Substitutions in a nanobody designed against a DUF1858 domain-containing protein

The target was a DUF1858 domain-containing protein from the Terrabacteria group.

Target sequence: MAISSKSKLREVLEDERAVAIIDEYIPGFVSNPELGPVAGMKMRVLLKFPQVGLPKEQIDEIIARLDALDAE

Starting nanobody, numbered sequentially rather than by an antibody scheme: EVQLVESGGGLVQPGGSLTLSCAASGSISGFKFAAWYRQAPGKKRELVAGIDSGGKTYYMDSVKGRFTISRDNAKNSVYLQMNSLRAEDTAVYYCAATTDLSGPFKDDYWGQGTLVTVSS

Modelled complex:
């Protein structure tokens, strides 16, 4: 399955490479039990929620790295 | 003590419209984030739309362009305008809110839900 920042969270959580990227910035995010209700949202939208709490620069880095996974 | 009270649910034909309302009772001074969730029979609850204290809105893809979330800060109320309703929108709709953004997707207050049925 091709993965990018436009993929839904549930799809991102199934890809080890994507999980590893997110875990570098938000340790424990992908194991958070409160993610069930938001599993159908695109990852790039989800990362911009105020509850994520990351600087814009870091959010942009995550998005770029996710978009590079299958774009080679 | 704060409670969220949803209203506006009901039975509607496909293609129809409904407006859901969510009012806070008690002395909550404002929401940092407020949202509508829904849960269809046999499915997990999912976020439909959200709005932050700055007015930025968030939608799941399947409702974008059909649903509009808004808030009235003076009344501590949140609204969901639902247009072009489809059978798959049938669910119990819940209002949720938080006054504290101390962690990802932590919602402090939940309503009891209002049923929306879209059926011909």
């Amino acid at each position: 399955m091709a993965i990018s920042s436009k993929s839904k969270l549930r799809e991102v959580l199934e890809d080890e490479r994507a999980v590893a990227i997110i875990d570098e910035y938000i340790p424990g995010f992908v194991s958070n039990p409160e993610l069930g209700p938001v599993a159908g949202m695109k990852m790039r939208v989800l990362l911009k929620f105020p509850q994520v709490g990351l600087p814009k620069e870091q959010i942009d880095e995550i998005i770029a790295r996710l978009d590079a996974l299958d774009a080679e | 003590e704060v409670q969220l009270v949803e209203s506006g649910g009901g039975l509607v034909q496909p293609g129809g419209s409904l407006t859901l309302s969510c009012a806070a009772s008690g002395s909550i001074s404002g929401f940092k984030f407020a949202a509508w969730y829904r849960q269809a029979p046999g499915k997990k609850r999912e976020l439909v739309a959200g709005i932050d204290s700055g007015g930025k809105t968030y939608y799941m893809d399947s409702v974008k362009g059909r649903f509009t979330i808004s808030r009235d800060n003076a009344k501590n109320s949140v609204y969901l305008q639902m247009n072009s309703l489809r059978a798959e929108d049938t669910a119990v709709y819940y209002c949720a809110a938080t006054t504290d953004l101390s962690g990802p997707f932590k919602d402090d207050y939940w309503g009891q839900g209002t049923l929306v049925t879209v059926s011909s």

All structures and binding effects described here were predicted rather than measured, and experiments might show otherwise.

1. The first variant combined F to I at position 33, Y to F at position 59 and L to I at position 101, and was predicted to be detrimental to binding relative to the starting design. The binder's F33 (CDR1) had rested against target F49, P50 and Q51, its L101 (CDR3) against P50 and Q51, and its Y59 (CDR2) had only grazed target M41. No reliable complex emerged for the variant. Isoleucine, which branches near the backbone, may have fitted this surface poorly, but the effects could not be separated.

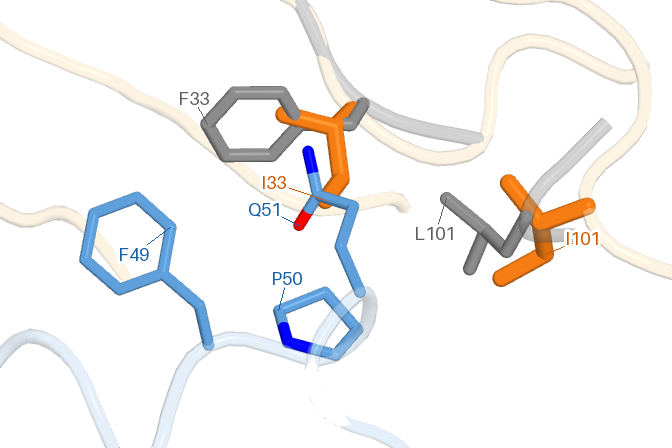
F to I at position 33 and L to I at position 101, overlaid on the earlier pose, with old side chains gray, new ones orange and target F49, P50 and Q51 blue. Throughout, dashed lines are the polar contacts of just the one model drawn; the description keeps to bonds found in a majority of the models.

2. The sequence containing K to Q at position 56 was predicted to bind more loosely. This CDR2 lysine had only brushed target K48, and the variant could not be placed with confidence. Removing a positive charge near another lysine might have seemed harmless, and the contacts did not explain the loss.

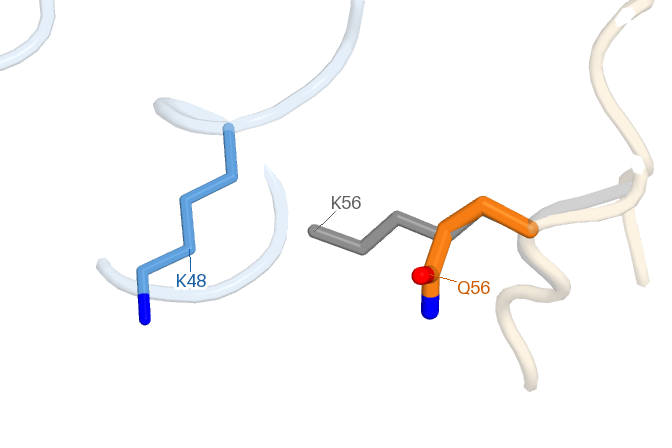
K to Q at position 56, overlaid on the earlier pose near target K48.

3. With V in place of P at position 104, the modelled binder gripped the target less well. The CDR3 proline had lain against target F29, whereas the variant's binding position was uncertain. Valine preserved the hydrophobic character, so the cost may have come from losing proline's backbone restraint without gaining a better fit.

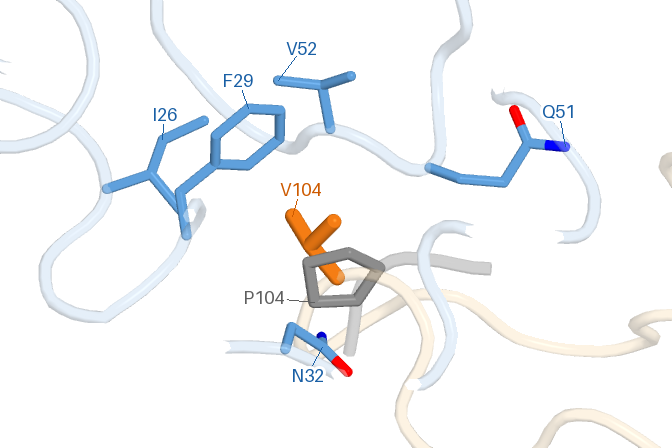
P to V at position 104, with target F29, N32, Q51 and V52.

4. For P to F at position 104, the predicted outcome was looser binding than the working design. An aromatic ring could in principle have extended the proline's contact with target F29, but no dependable pose was obtained. Phenylalanine may have been too bulky or rigid for the site.

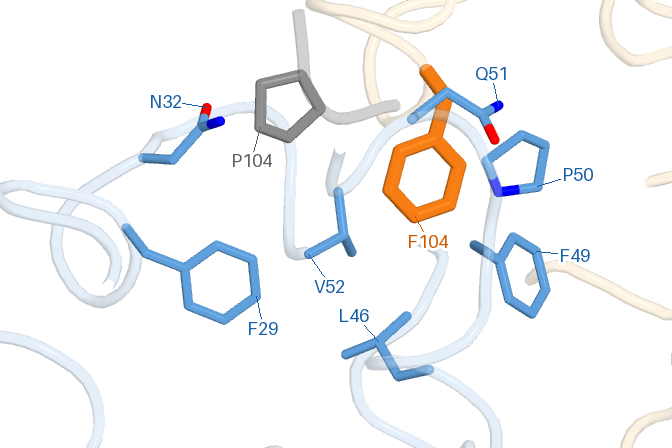
P to F at position 104, overlaid on the earlier pose near target F29, N32, F49 and Q51.

5. F to H at position 33 was computed to be unfavorable for binding. The phenylalanine had covered target F49, P50 and Q51, while the histidine's contacts could not be established. Histidine is smaller and more polar, which suggested that this largely nonpolar patch needed hydrophobic surface more than simply a flat ring.

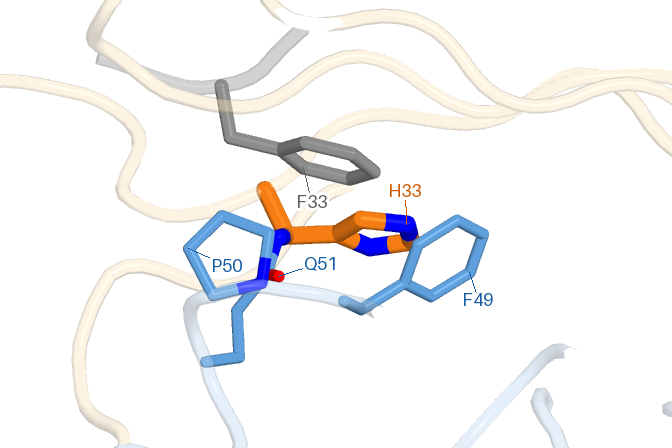
F to H at position 33, with target F49, P50 and Q51.

6. Given D to M at position 107, predicted binding rose, and this variant replaced the start as the working design. Neither residue at this CDR3 position made a lasting contact with the target, and the binder's framework L47 lost its packing against target M41. The contacts therefore did not account for the gain, although an indirect effect on loop shape or charge was possible.

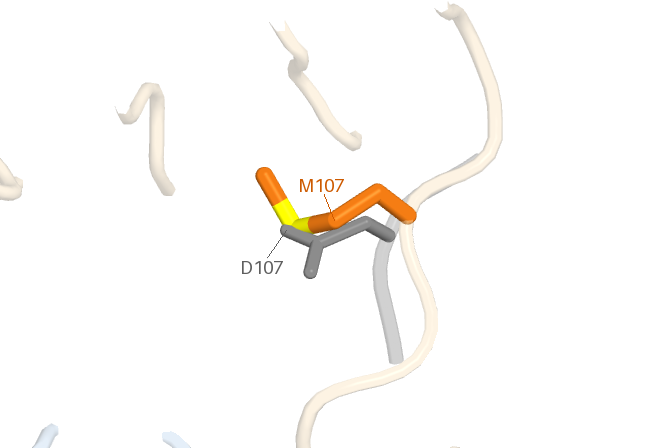
D to M at position 107, with no target residue near enough to be drawn.

7. Together, F to H at position 33, D to E at position 52 and L to Y at position 101 were predicted to be strongly detrimental relative to the working design. All the replaced residues had met target P50, though D52 (CDR2) did so only lightly. The variant yielded no trustworthy complex. H33 had already been unfavorable alone, and the larger glutamate and tyrosine may have crowded the same patch.

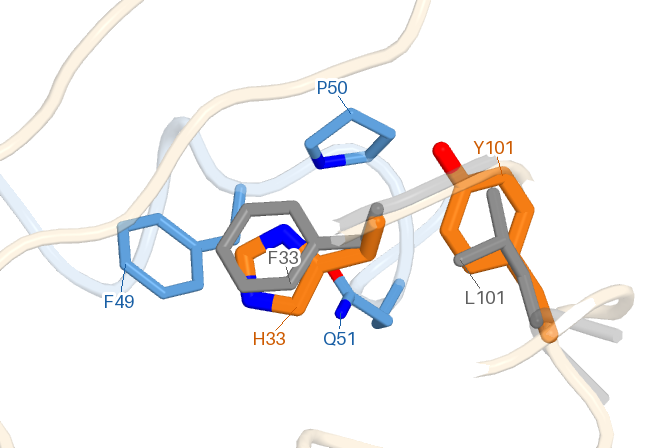
F to H at position 33 and L to Y at position 101, with target F49, P50 and Q51.

8. The sequence containing D to L at position 52, Y to F at position 58 and F to M at position 105 was predicted to bind far more loosely. The binder's F105 (CDR3) had nestled among target F29, L35, V38, L46, F49 and Q51, while its Y58 (CDR2) lay on F49 and P50 and its D52 skimmed P50. The new arrangement was unresolved. Replacing a broad ring with flexible methionine in so hydrophobic a site was a plausible cause, though not one tested alone.

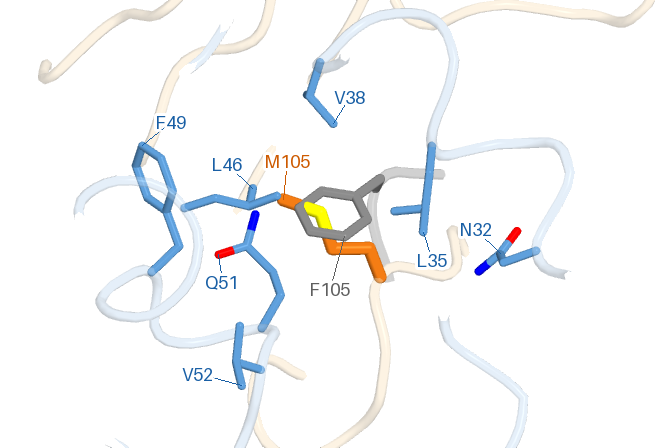
F to M at position 105, with target L35, V38, L46 and F49.

9. With F to R at position 105, the binder was expected to grip the target far less well. No convincing pose was found once the phenylalanine was gone. Arginine would presumably have brought a charge among target F29, L35, V38, L46 and F49, whose nonpolar side chains could offer little compensation for its removal from water.

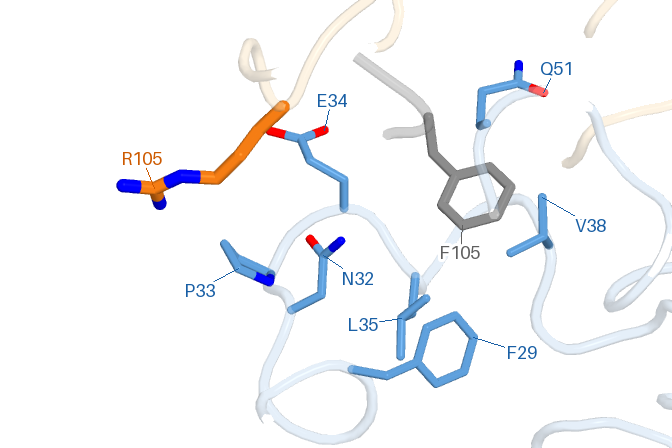
F to R at position 105, overlaid on the earlier pose near target F29, E34, L35 and V38.

10. For D to S at position 52, predicted binding was on par with the working design, and the substitution was not retained. Serine grazed target P50 just as aspartate had, and the binder's L47 regained contact with target M41. The negative charge thus appeared dispensable in this background.

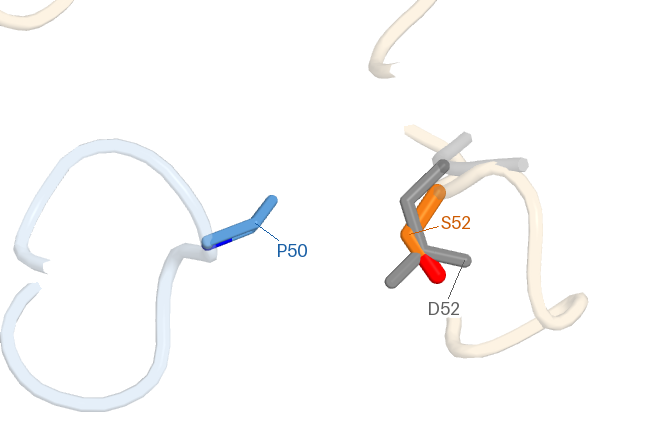
D to S at position 52, with target P50.

11. The combination of F to D at position 33, P to L at position 104 and F to M at position 105 was computed to be highly unfavorable. It removed the binder's rings from both the target's F49 to Q51 patch and its hydrophobic site around L35, V38 and L46. The binder's P104 had by now only skirted target N32, E34 and Q51. No secure pose resulted, and the lost aromatic packing was a likely but unproven explanation.

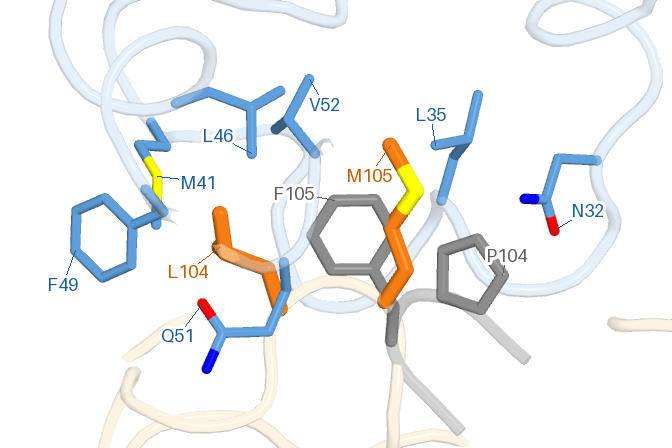
P to L at position 104 and F to M at position 105, with target N32, L35, L46, F49 and Q51.

12. Given K to G at position 56, Y to P at position 58 and Y to R at position 59, predicted binding dropped. Of these CDR2 residues, only Y58 had packed firmly, against target F49 and P50. The variant's contacts were uncertain. Besides removing that ring, proline may have distorted the strand, while glycine may have loosened the neighboring backbone.

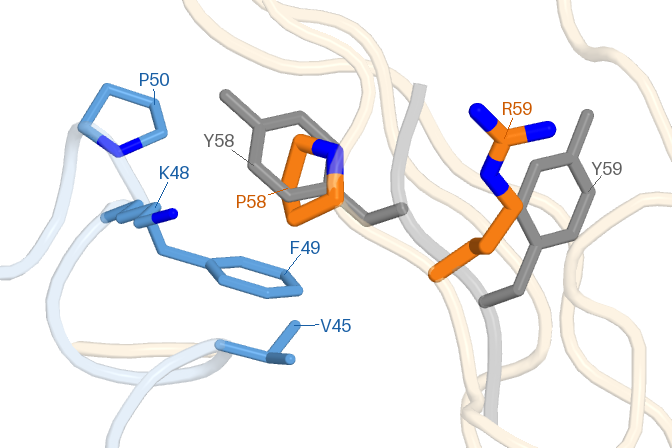
Y to P at position 58 and Y to R at position 59, with target V45, K48, F49 and P50.

13. P to L at position 104, now alone, was predicted to benefit binding and was carried into the working design. Where proline had made glancing contacts, leucine packed against target F29, N32 and Q51, and the binder's L47 again met target M41. Leucine reaches farther than valine and is more adaptable than phenylalanine, which may explain the difference, although those were tried before M107 was present. Its appearance in variant 11 showed how a combination could conceal a useful substitution.

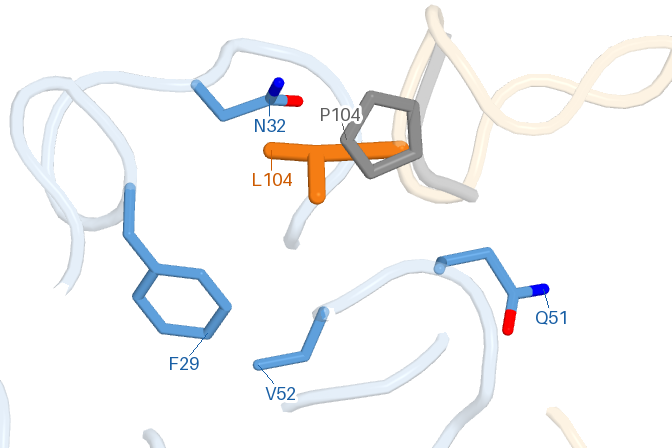
P to L at position 104, with target F29, N32, Q51 and V52.

14. The sequence containing K to R at position 106 bound with about the same predicted tightness and was not adopted. Both CDR3 side chains lay against target E34, so either long, positively charged residue seemed to suit this acidic neighbor.

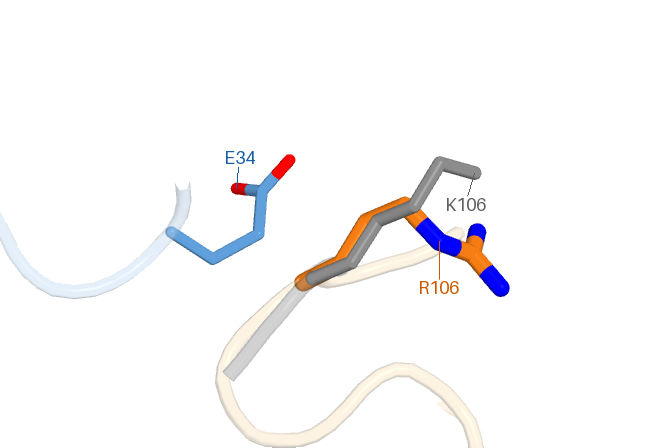
K to R at position 106, with target E34.

15. With G to R at position 55, K to R at position 56 and G to K at position 103, the modelled binder gripped the target better and became the working design. Neither CDR2 arginine held a steady contact, and position 103 in CDR3 exchanged a light touch on target N32 and E34 for one on Q51. Nearby, the binder's L104 gained packing against target V52 and a backbone hydrogen bond to N32, while its F105 gained a backbone hydrogen bond to target Q51. In exchange, L104 stopped packing against N32, and the binder's F33 and F105 against Q51. This suggested that CDR3 had settled differently, but no single substitution could be credited.

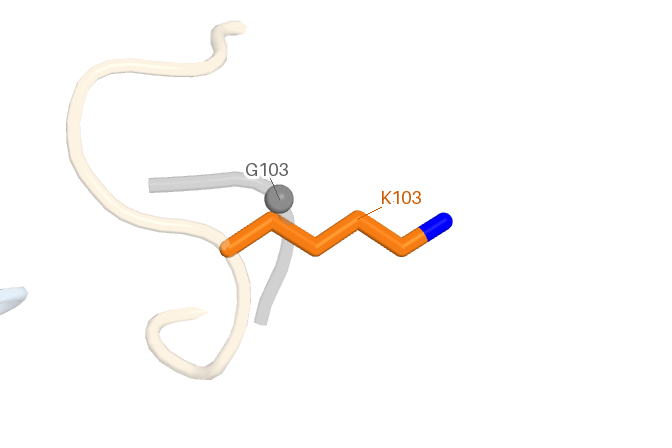
G to K at position 103, with no target residue near enough to be drawn.

16. For Y to R at position 58, the predicted outcome was far looser binding than the working design. In that design, the tyrosine lay across target V45, K48, F49 and P50 and hydrogen-bonded to the K48 backbone. Arginine kept only the packing against V45 and F49. The lost ring and hydrogen bond probably mattered, and a positive charge near target K48 may have added repulsion.

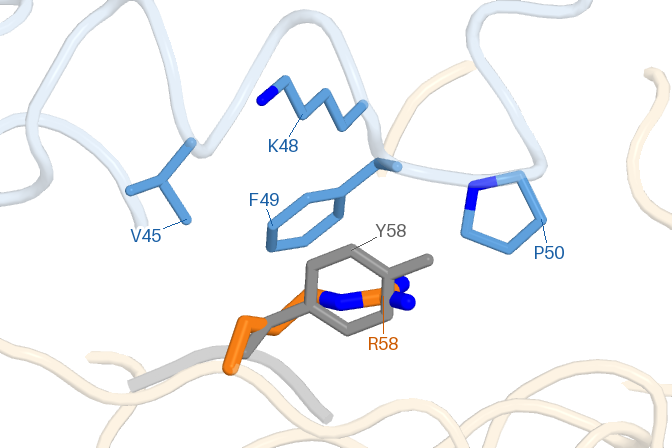
Y to R at position 58, with target V45, K48, F49 and P50.

17. Y to G at position 58 was computed to be unfavorable for binding. Glycine scarcely reached target F49 and P50, and the effects spread. The binder's F33, D61 and L101 lost packing against target F49, K42 and P50, respectively, while its F33 and F105 regained packing against target Q51. The penalty was smaller than with arginine, suggesting that a gap here cost less than an ill-suited charged side chain.

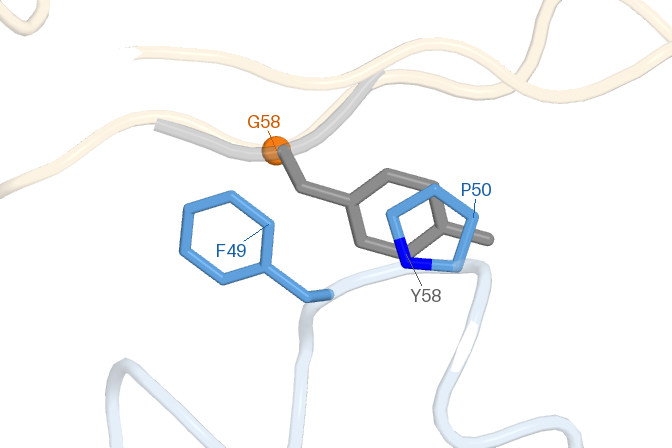
Y to G at position 58, with the earlier binder overlaid on the new pose near target F49 and P50.

18. Given F to R at position 105, repeated in the newer working design, predicted binding dropped sharply. The phenylalanine had contacted target F29, E34, L35, V38, L46 and F49, and the arginine variant again lacked a credible pose. Neither the altered CDR3 nor the nearby acidic E34 of the target appeared to make a charge acceptable here.

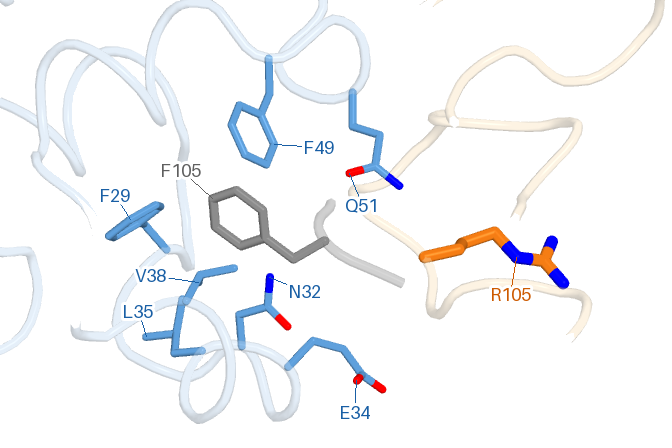
F to R at position 105, overlaid on the earlier pose near target F29, E34, L35, V38 and F49.

19. Together, D to S at position 52, L to Y at position 101 and L to K at position 104 were predicted to be strongly detrimental, leaving the working design unchanged. The binder's D52 had packed against target P50, its L101 against P50 and Q51, and its L104 against F29, Q51 and V52. The new contacts could not be determined. Since S52 had been tolerated earlier, the bulkier Y101 and charged K104 were the likelier causes, though neither was isolated.

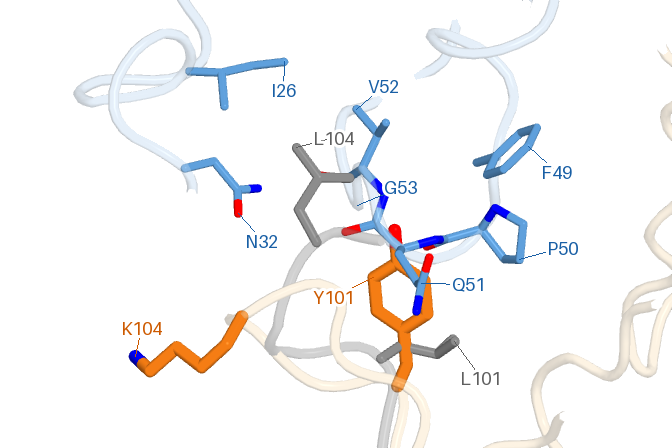
L to Y at position 101 and L to K at position 104, overlaid on the earlier pose near target N32, P50, Q51 and V52.

The best design overall was variant 15, which had a confidently modelled interface and was predicted to bind far better than the start. It differed from the start by R55, R56, K103, L104 and M107.

Final sequence: EVQLVESGGGLVQPGGSLTLSCAASGSISGFKFAAWYRQAPGKKRELVAGIDSGRRTYYMDSVKGRFTISRDNAKNSVYLQMNSLRAEDTAVYYCAATTDLSKLFKMDYWGQGTLVTVSS

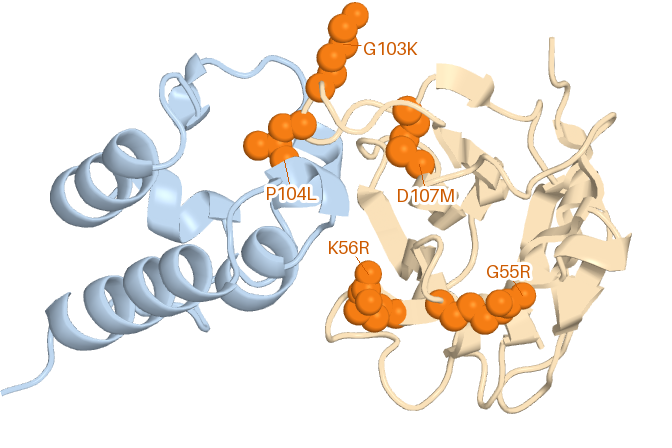
The final complex, with the target pale blue, the binder pale orange and side chains that differ from the start as orange spheres.

The predictions favored a binder that covered the target's hydrophobic surface with well-fitted rings and leucines. These were F105 among target F29, L35, V38, L46 and F49; Y58 across target V45, K48, F49 and P50, with a hydrogen bond to the K48 backbone; F33 on target F49 and P50; and L104 beside target F29, Q51 and V52. The binder's L101 also lay on target P50 and Q51, but was never varied alone. In the framework, Y37 and L47 met target P37, the latter through a backbone hydrogen bond, and D61 formed a salt bridge with target K42, although no alternatives were tested there.

The predictions tolerated serine at binder position 52 and arginine at 106, and favored some substitutions with little direct contact, namely M107 and, as a group, R55, R56 and K103. They argued against arginine at 58 or 105, removal of the side chain at 58, the more polar histidine at 33, and valine or phenylalanine at 104, where shape appeared to matter as well as hydrophobicity.